# Designing a nanobody against a WXG100 family protein

The target is a WXG100 family type VII secretion target from Ruminococcus.

Target sequence: MSEHTIRAQTEHPEEAILAFSKELGEYVDTMSRLFLQLKQEHANMHDFWRGEQYDRFSAFLDATVADAVKQLKLLHAMEGDLARKAKLLREAQRQ

Starting nanobody, numbered sequentially along the chain: QVQLQESGGGLVQAGGSLRLSCAASGNTKRLFVMGWYRQAPGKEREFVAAIFSAGTTLYADSVKGRFTISRDNAKNTVYLQMNSLKPEDTAVYYCASIFHGYWGQGTQVTVSS

Modelled complex:
């Protein structure tokens, strides 16, 4: 990280917080979309794949997606908290 | 917890347009990824469109370029703008909170040739 990058982030913390919040939101959306698409592709396989092995994979996938979505929802909440913090810091600088 | 109510369905001629609305009420801070599904008679429910928490969208290939999903967070409402409608789009359209399993009651869309 360059010296100029470090100084810019130190002088404008609300801008750095907003930039990170935006990147976090994009990460959450990307991961959420990939999990939805994975579930859709798995559901489509049922036309051609049936039986105990499919059922075991379905249970594993369902559990995996449920755990991932739980974490993504927490990151989404943090995104909102960071955006609110940046707004408060910006408003404090105006006064 | 969360109630989803669709509106805006109806009968329309091929080539026409409709705008569906999905109003959410209750504990709406639990809402995350929202979307639309549809089910034609004798067919399985199929994905139509999704809008993600930061505004990214995803569409089924069959509707891409013709349908647009959007969200008004202040109103807790999700919209589906449907243009260039085809008879194949005839179905009951359901609003969903995709990962939480909340579903609306559905609204009928009928496209006549």

All structures and binding changes described here are computed predictions, not experimental observations.

## Aromatic residues of the binding loops

In the starting binder, Phe52 in CDR2 rests against target Asp29, Ser32 and Arg33, while Phe99 in CDR3 meets target Leu36, Val65 and Val69. Is F52R/F99L bad news for binding?

Yes, predicted binding suffers greatly, and the starting design remains the current lead. The variant cannot be placed reliably on the target. An arginine might be repelled by target Arg33, but this pair cannot tell us which substitution does the damage.

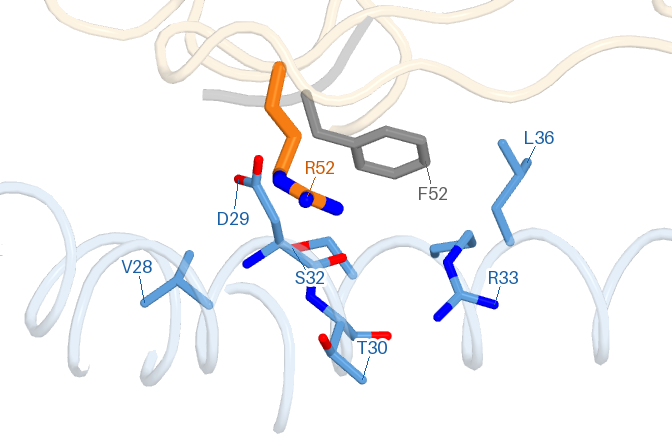
F52R laid onto the earlier pose near target Asp29, Ser32 and Arg33, with the old side chain gray, the new one orange and target residues blue. The close-ups each come from a single predicted structure, whose polar contacts are dashed; the discussion ignores those that don't recur across predictions.

Binder Phe32 in CDR1 contacts target Val28, Leu72, Lys73 and His76, and binder Phe99 covers the patch around target Val69. Does F32V/F99Y strengthen the binder's hold?

No, modelled binding gets much weaker, and no dependable pose emerges. Valine may leave a gap, and tyrosine may push a hydroxyl into nonpolar surroundings. Either or both could be responsible.

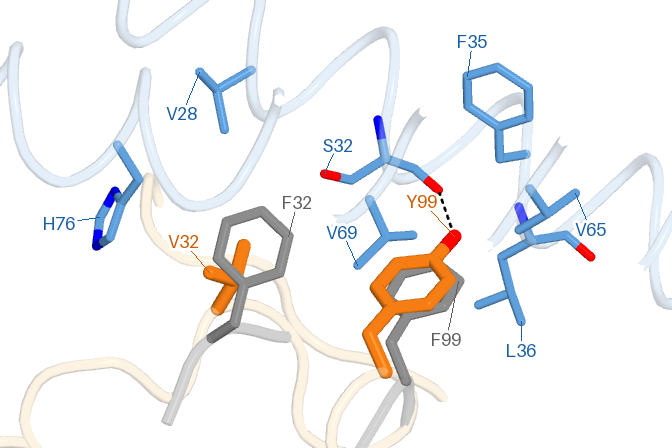
F32V/F99Y with target Val28, Leu36, Val65, Val69 and His76.

F52Y adds a hydroxyl to the binder ring lying against target Asp29, Ser32 and Arg33. Is predicted binding up, down or flat?

Down, and by a lot. With no trustworthy pose to inspect, the cause is uncertain, though the site may lack room or a hydrogen-bond partner at the tip of the ring.

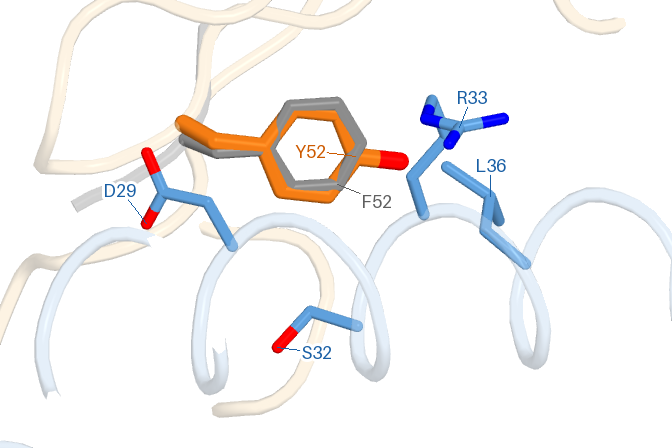
F52Y with target Asp29, Ser32, Arg33 and Leu36.

## CDR2 and neighboring CDR1

Binder Ala54 touches target Gly25 and makes a backbone hydrogen bond to target Asp29. Is the A54K version a better binder than the current lead?

Yes, it is predicted to be better, and it becomes the current lead. Lys54 keeps both contacts, lies against target Asp29 and forms a salt bridge with target Glu79. A long, positive side chain plausibly suits this acidic neighborhood, although other contacts shift too, including a new backbone hydrogen bond from binder Lys29 to target His76.

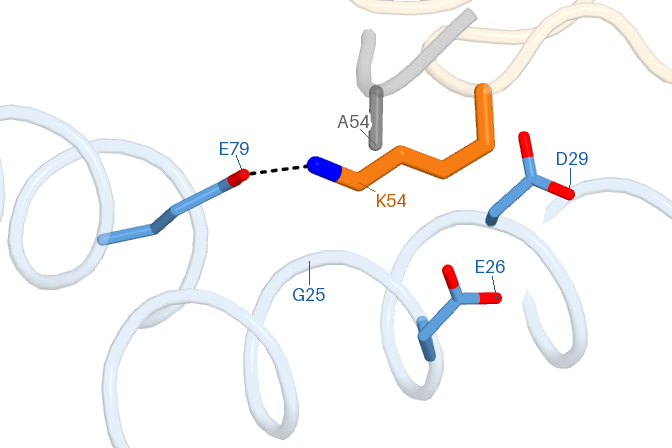
A54K with target Gly25, Glu26, Asp29 and Glu79.

Binder Thr56 hydrogen-bonds to target Asp29. Does the T56S variant bind less well than the current lead?

No, it is computed to bind better, and T56S is carried forward. Ser56 hydrogen-bonds to both Asp29 and Arg33 of the target, while binder Ser53 loses its backbone bond to that aspartate. Shedding the methyl group may free the hydroxyl to reach both partners.

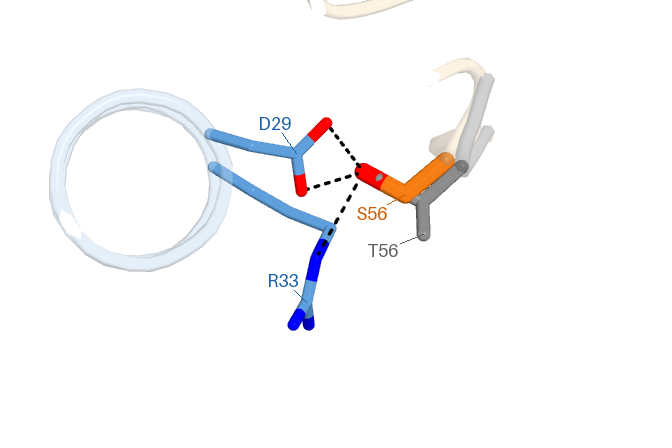
T56S with target Asp29 and Arg33.

Binder Leu31 only grazes target His76, whereas binder Leu58 sits against target Leu36 and Gln37. Is L31D/L58D positive, negative or null for affinity?

Negative, by prediction, so the pair is dropped. Asp31 has no stable target contact, and Asp58 hardly reaches target Gln37. Lost nonpolar packing at position 58 is a reasonable suspect, though the pair does not isolate it.

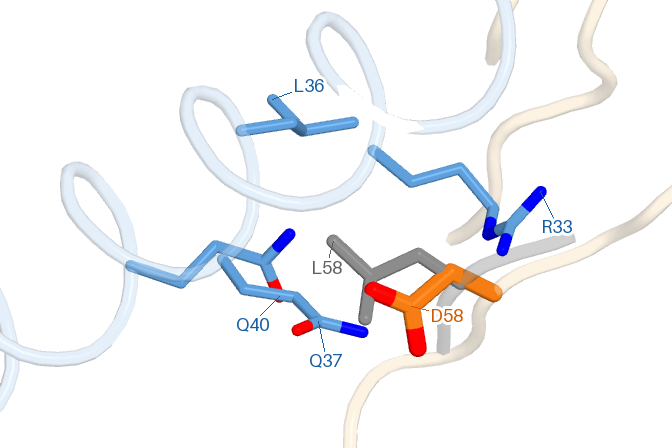
L58D with target Arg33, Leu36, Gln37 and Gln40.

Binder Phe52 now contacts target Ser32, Arg33 and Leu36. Is F52W bad news for binding?

No, the prediction is neutral, and the current lead keeps phenylalanine. Trp52 lies against target Asp29, Arg33 and Leu36 and hydrogen-bonds to target Ser32. Its gains may be offset elsewhere, as binder Phe32 loses target Leu72 and binder Lys54 loses target Asp29. Since this larger ring is tolerated, tyrosine's problem is probably the placement of its hydroxyl rather than bulk alone.

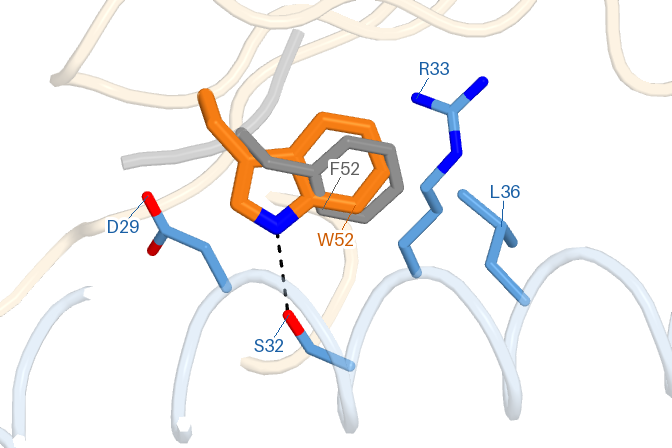
F52W with target Asp29, Ser32, Arg33 and Leu36.

Binder Lys29 makes a backbone hydrogen bond to target His76, which binder Leu31 just brushes. Does K29S/L31I strengthen the binder's hold?

Yes, modelled binding strengthens, and both substitutions join the current lead. Ser29 and Ile31 meet the target just as their predecessors do, and binder Phe52 regains contact with target Asp29. These contacts do not clearly explain the gain, and neither substitution can take the credit alone.

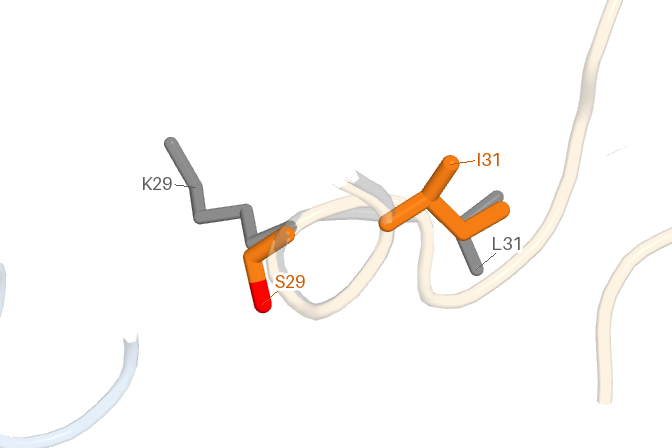
K29S/L31I on the binder, with no target residue close enough to be drawn.

Binder Phe32 nestles among target Val28, Ser32, Leu72, Lys73 and His76. After F32Y, is predicted binding up, down or flat?

Down. Tyr32 keeps the same neighbors, but hydrogen bonds from binder Ser29 to target His76 and from binder Ser56 to target Arg33 disappear, while binder Ser53 regains its backbone bond to target Asp29. Accommodating the hydroxyl may nudge the loops into a poorer fit.

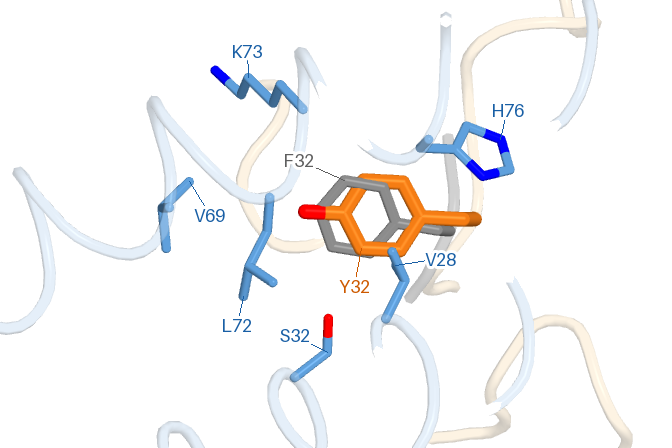
F32Y with target Val28, Ser32, Leu72, Lys73 and His76.

Binder Leu58 leans on target Leu36 and Gln37. Does L58D alone give a better binder than the current lead?

No, it is predicted to be a poorer one. Asp58 gains a hydrogen bond to target Gln37 but gives up the leucine's packing. That bond probably cannot repay the lost nonpolar contact and the cost of partly shielding a charge from water.

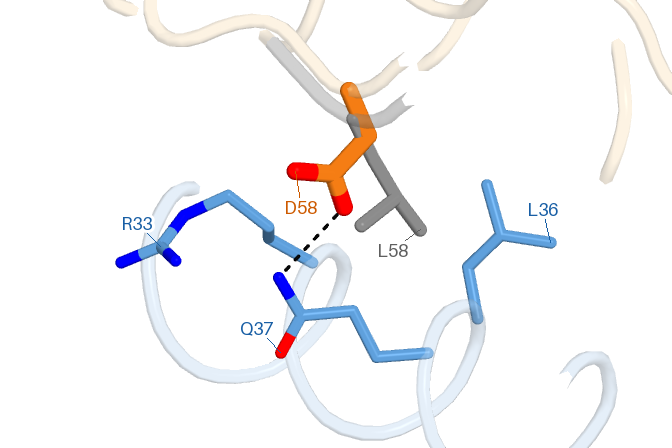
L58D with target Arg33, Leu36 and Gln37.

Binder Thr57 has only glancing contact with target Arg33. Does the T57I variant bind less well than the current lead?

No, it is expected to bind about as well, and it is not adopted. Ile57 is equally peripheral, which may explain the tolerance. Binder Phe52 loses contact with target Asp29 and binder Ser56 loses its bond to target Arg33, without an evident net cost.

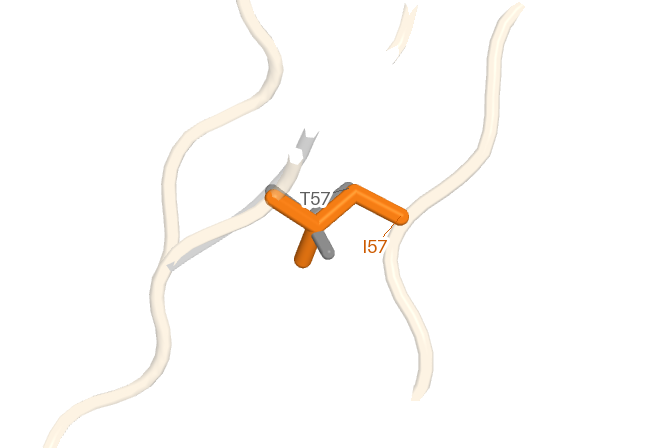
T57I on the binder, with no target residue close enough to be drawn.

Binder Ser56 hydrogen-bonds to target Asp29 and Arg33. Is S56A positive, negative or null for predicted affinity?

Negative, most likely. Ala56 has no hydroxyl and merely skims both residues. Taken with the threonine result, this suggests that the position benefits from a well-placed hydroxyl and that small size is not enough.

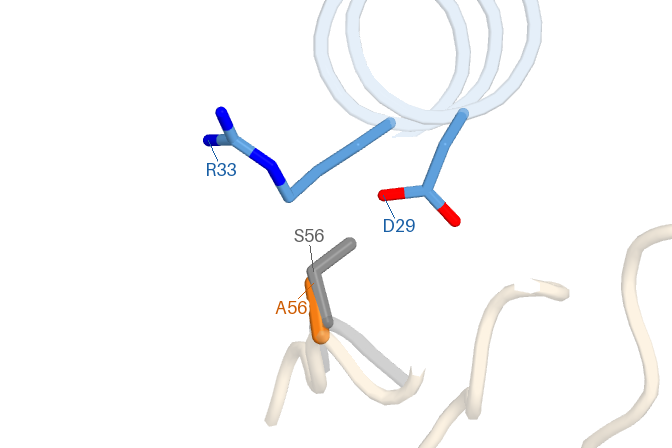
S56A with target Asp29 and Arg33.

Binder Ser29 holds target His76 through a backbone hydrogen bond. Is S29E bad news for binding?

No, the computed effect is neutral, and serine stays. Glu29 makes the same bond, as do lysine and serine, which fits an interaction that depends little on the side chain.

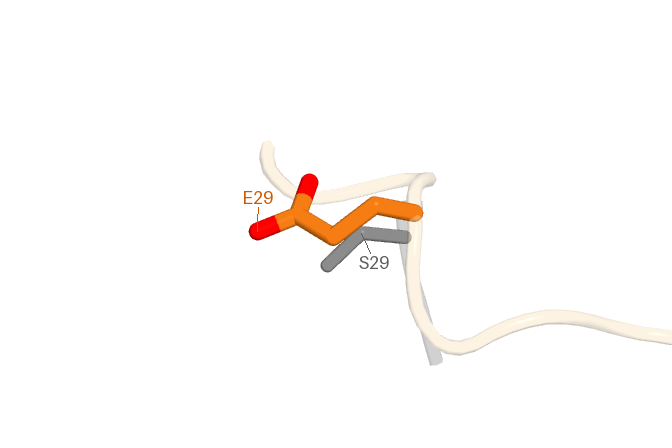
S29E on the binder, with no target residue close enough to be drawn.

## CDR3 and the nonpolar patch

Binder Phe99 now rests on target Ser32, Leu36 and Val69, with a backbone hydrogen bond to target Lys73. Does F99L alone strengthen the binder's hold?

No, predicted binding gets far weaker. Leu99 still meets target Ser32 and Val69 but loses Leu36 and the bond to Lys73, and some CDR2 contacts vanish too. Leucine is hydrophobic, yet it apparently lacks the reach and flat face needed here.

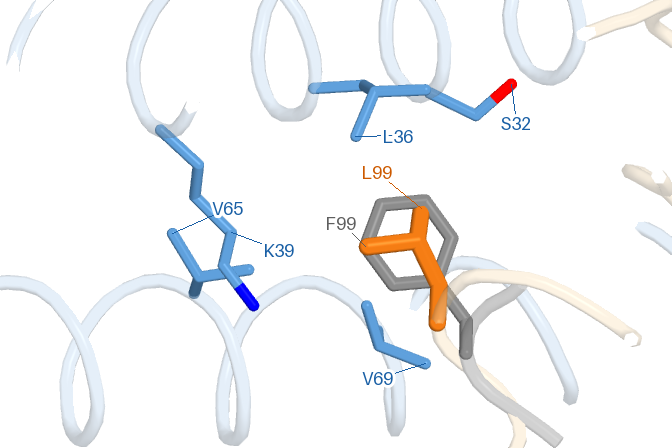
F99L with target Ser32, Leu36, Val65 and Val69.

Next door, binder Ile98 touches target Leu36. Is modelled binding up, down or flat after I98V?

Flat, so isoleucine stays. Val98 still touches target Leu36, suggesting that isoleucine's extra carbon contributes little.

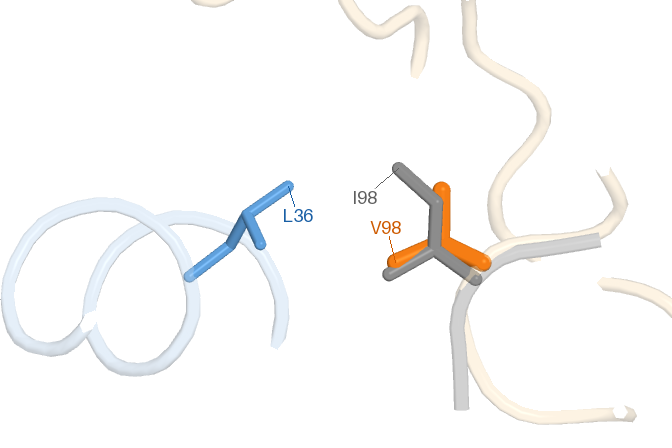
I98V with target Leu36.

F99G removes the binder ring that covers target Ser32, Leu36 and Val69. Is this version a better binder than the current lead?

No, it is predicted to be far poorer. Gly99 retains the backbone bond to target Lys73 but none of the packing, and CDR1 and CDR2 also lose contacts. The missing ring is the likely cause, perhaps compounded by a more flexible loop.

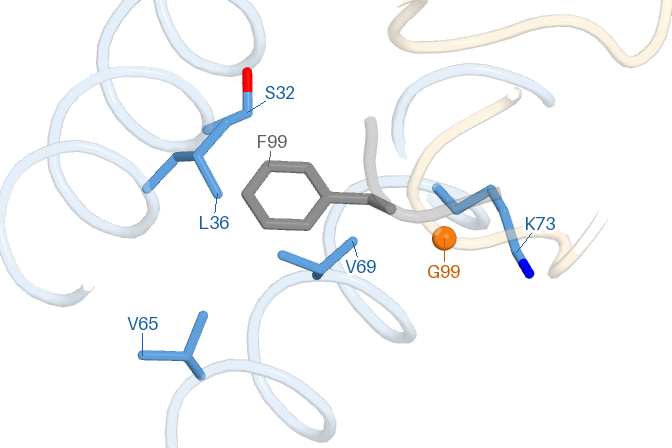
F99G with target Ser32, Leu36, Val65, Val69 and Lys73.

F99W enlarges the same ring over target Ser32, Leu36 and Val69. Does this variant bind less well than the current lead?

No, it is computed to bind about as well, and the current lead stands. Trp99 covers target Leu36, Val65 and Val69 and keeps the backbone bond to target Lys73. Set beside leucine and glycine, it suggests that a broad aromatic face is what matters.

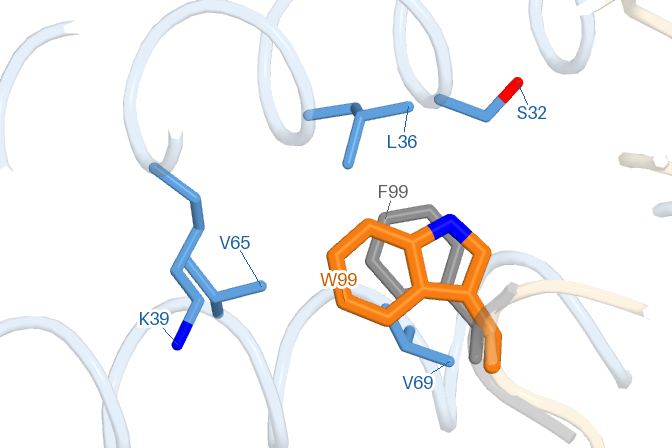
F99W with target Ser32, Leu36, Val65 and Val69.

## The rim and center of the interface

Binder Arg30, near the like charge of target Lys73 in the starting design, now only brushes target His76. Is R30G positive, negative or null for predicted affinity?

Null, most likely, and arginine stays. Gly30 makes the same faint contact, so the long side chain seems to add little on balance.

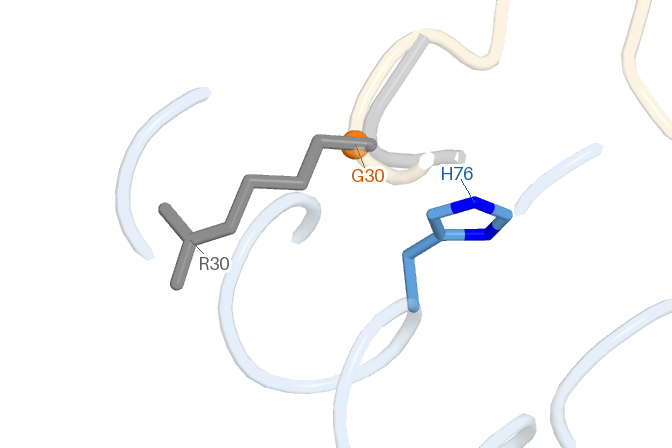
R30G with target His76.

Binder Phe32 contacts target Val28, Ser32, Leu72, Lys73 and His76, while binder Phe52 contacts target Asp29, Ser32, Arg33 and Leu36. Is F32D/F52K bad news for binding?

Yes, modelled binding suffers severely, and the binder's placement becomes uncertain. Although the target offers opposite charges nearby, charged side chains probably cannot replace the packing of the rings. Each substitution's share of the loss is unknown.

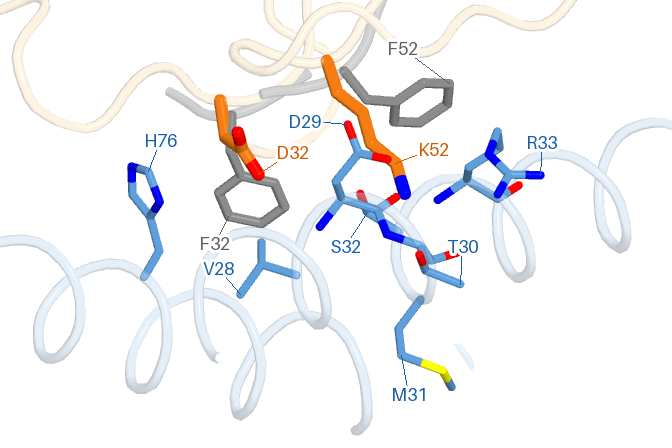
F32D/F52K laid onto the earlier pose near target Val28, Asp29, Ser32, Arg33 and His76.

## The whole interface

The best design overall carries K29S/L31I/A54K/T56S and is predicted to bind far better than the starting nanobody, with a confidently modelled interface.

Final sequence: QVQLQESGGGLVQAGGSLRLSCAASGNTSRIFVMGWYRQAPGKEREFVAAIFSKGSTLYADSVKGRFTISRDNAKNTVYLQMNSLKPEDTAVYYCASIFHGYWGQGTQVTVSS

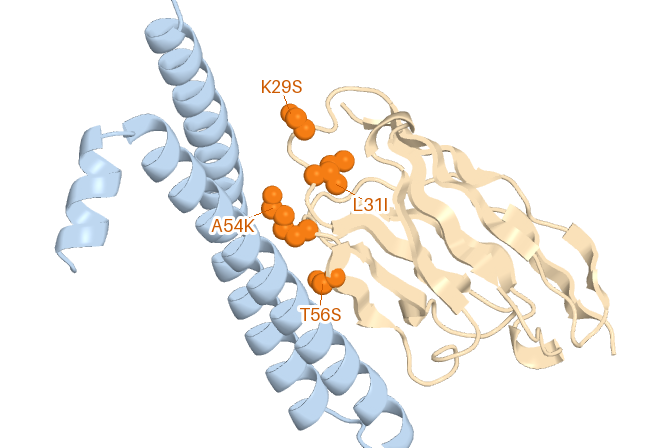
The final complex, with the target pale blue, the binder pale orange and side chains that differ from the start as orange spheres.

The predictions favor aromatic rings at binder positions 32, 52 and 99, laid against the target's helices. Phenylalanine suits all three, and tryptophan does about as well at 52 or 99. Around them, binder Phe47, Leu58 and Ile98 supply nonpolar contact with target Leu36, and valine also serves at 98.

On the polar side, the predictions favor lysine at binder position 54, within reach of target Glu79, and serine at 56, bonding to target Asp29 and Arg33. Binder Ser29 and Ile31 help as a pair for unclear reasons, while the single substitutions tried at 29, 30 and 57 make little difference.

To preserve predicted binding, avoid tyrosine at binder position 32 or 52, charges replacing both of those rings, a smaller nonaromatic residue at 99, aspartate at 58 and loss of the hydroxyl at 56.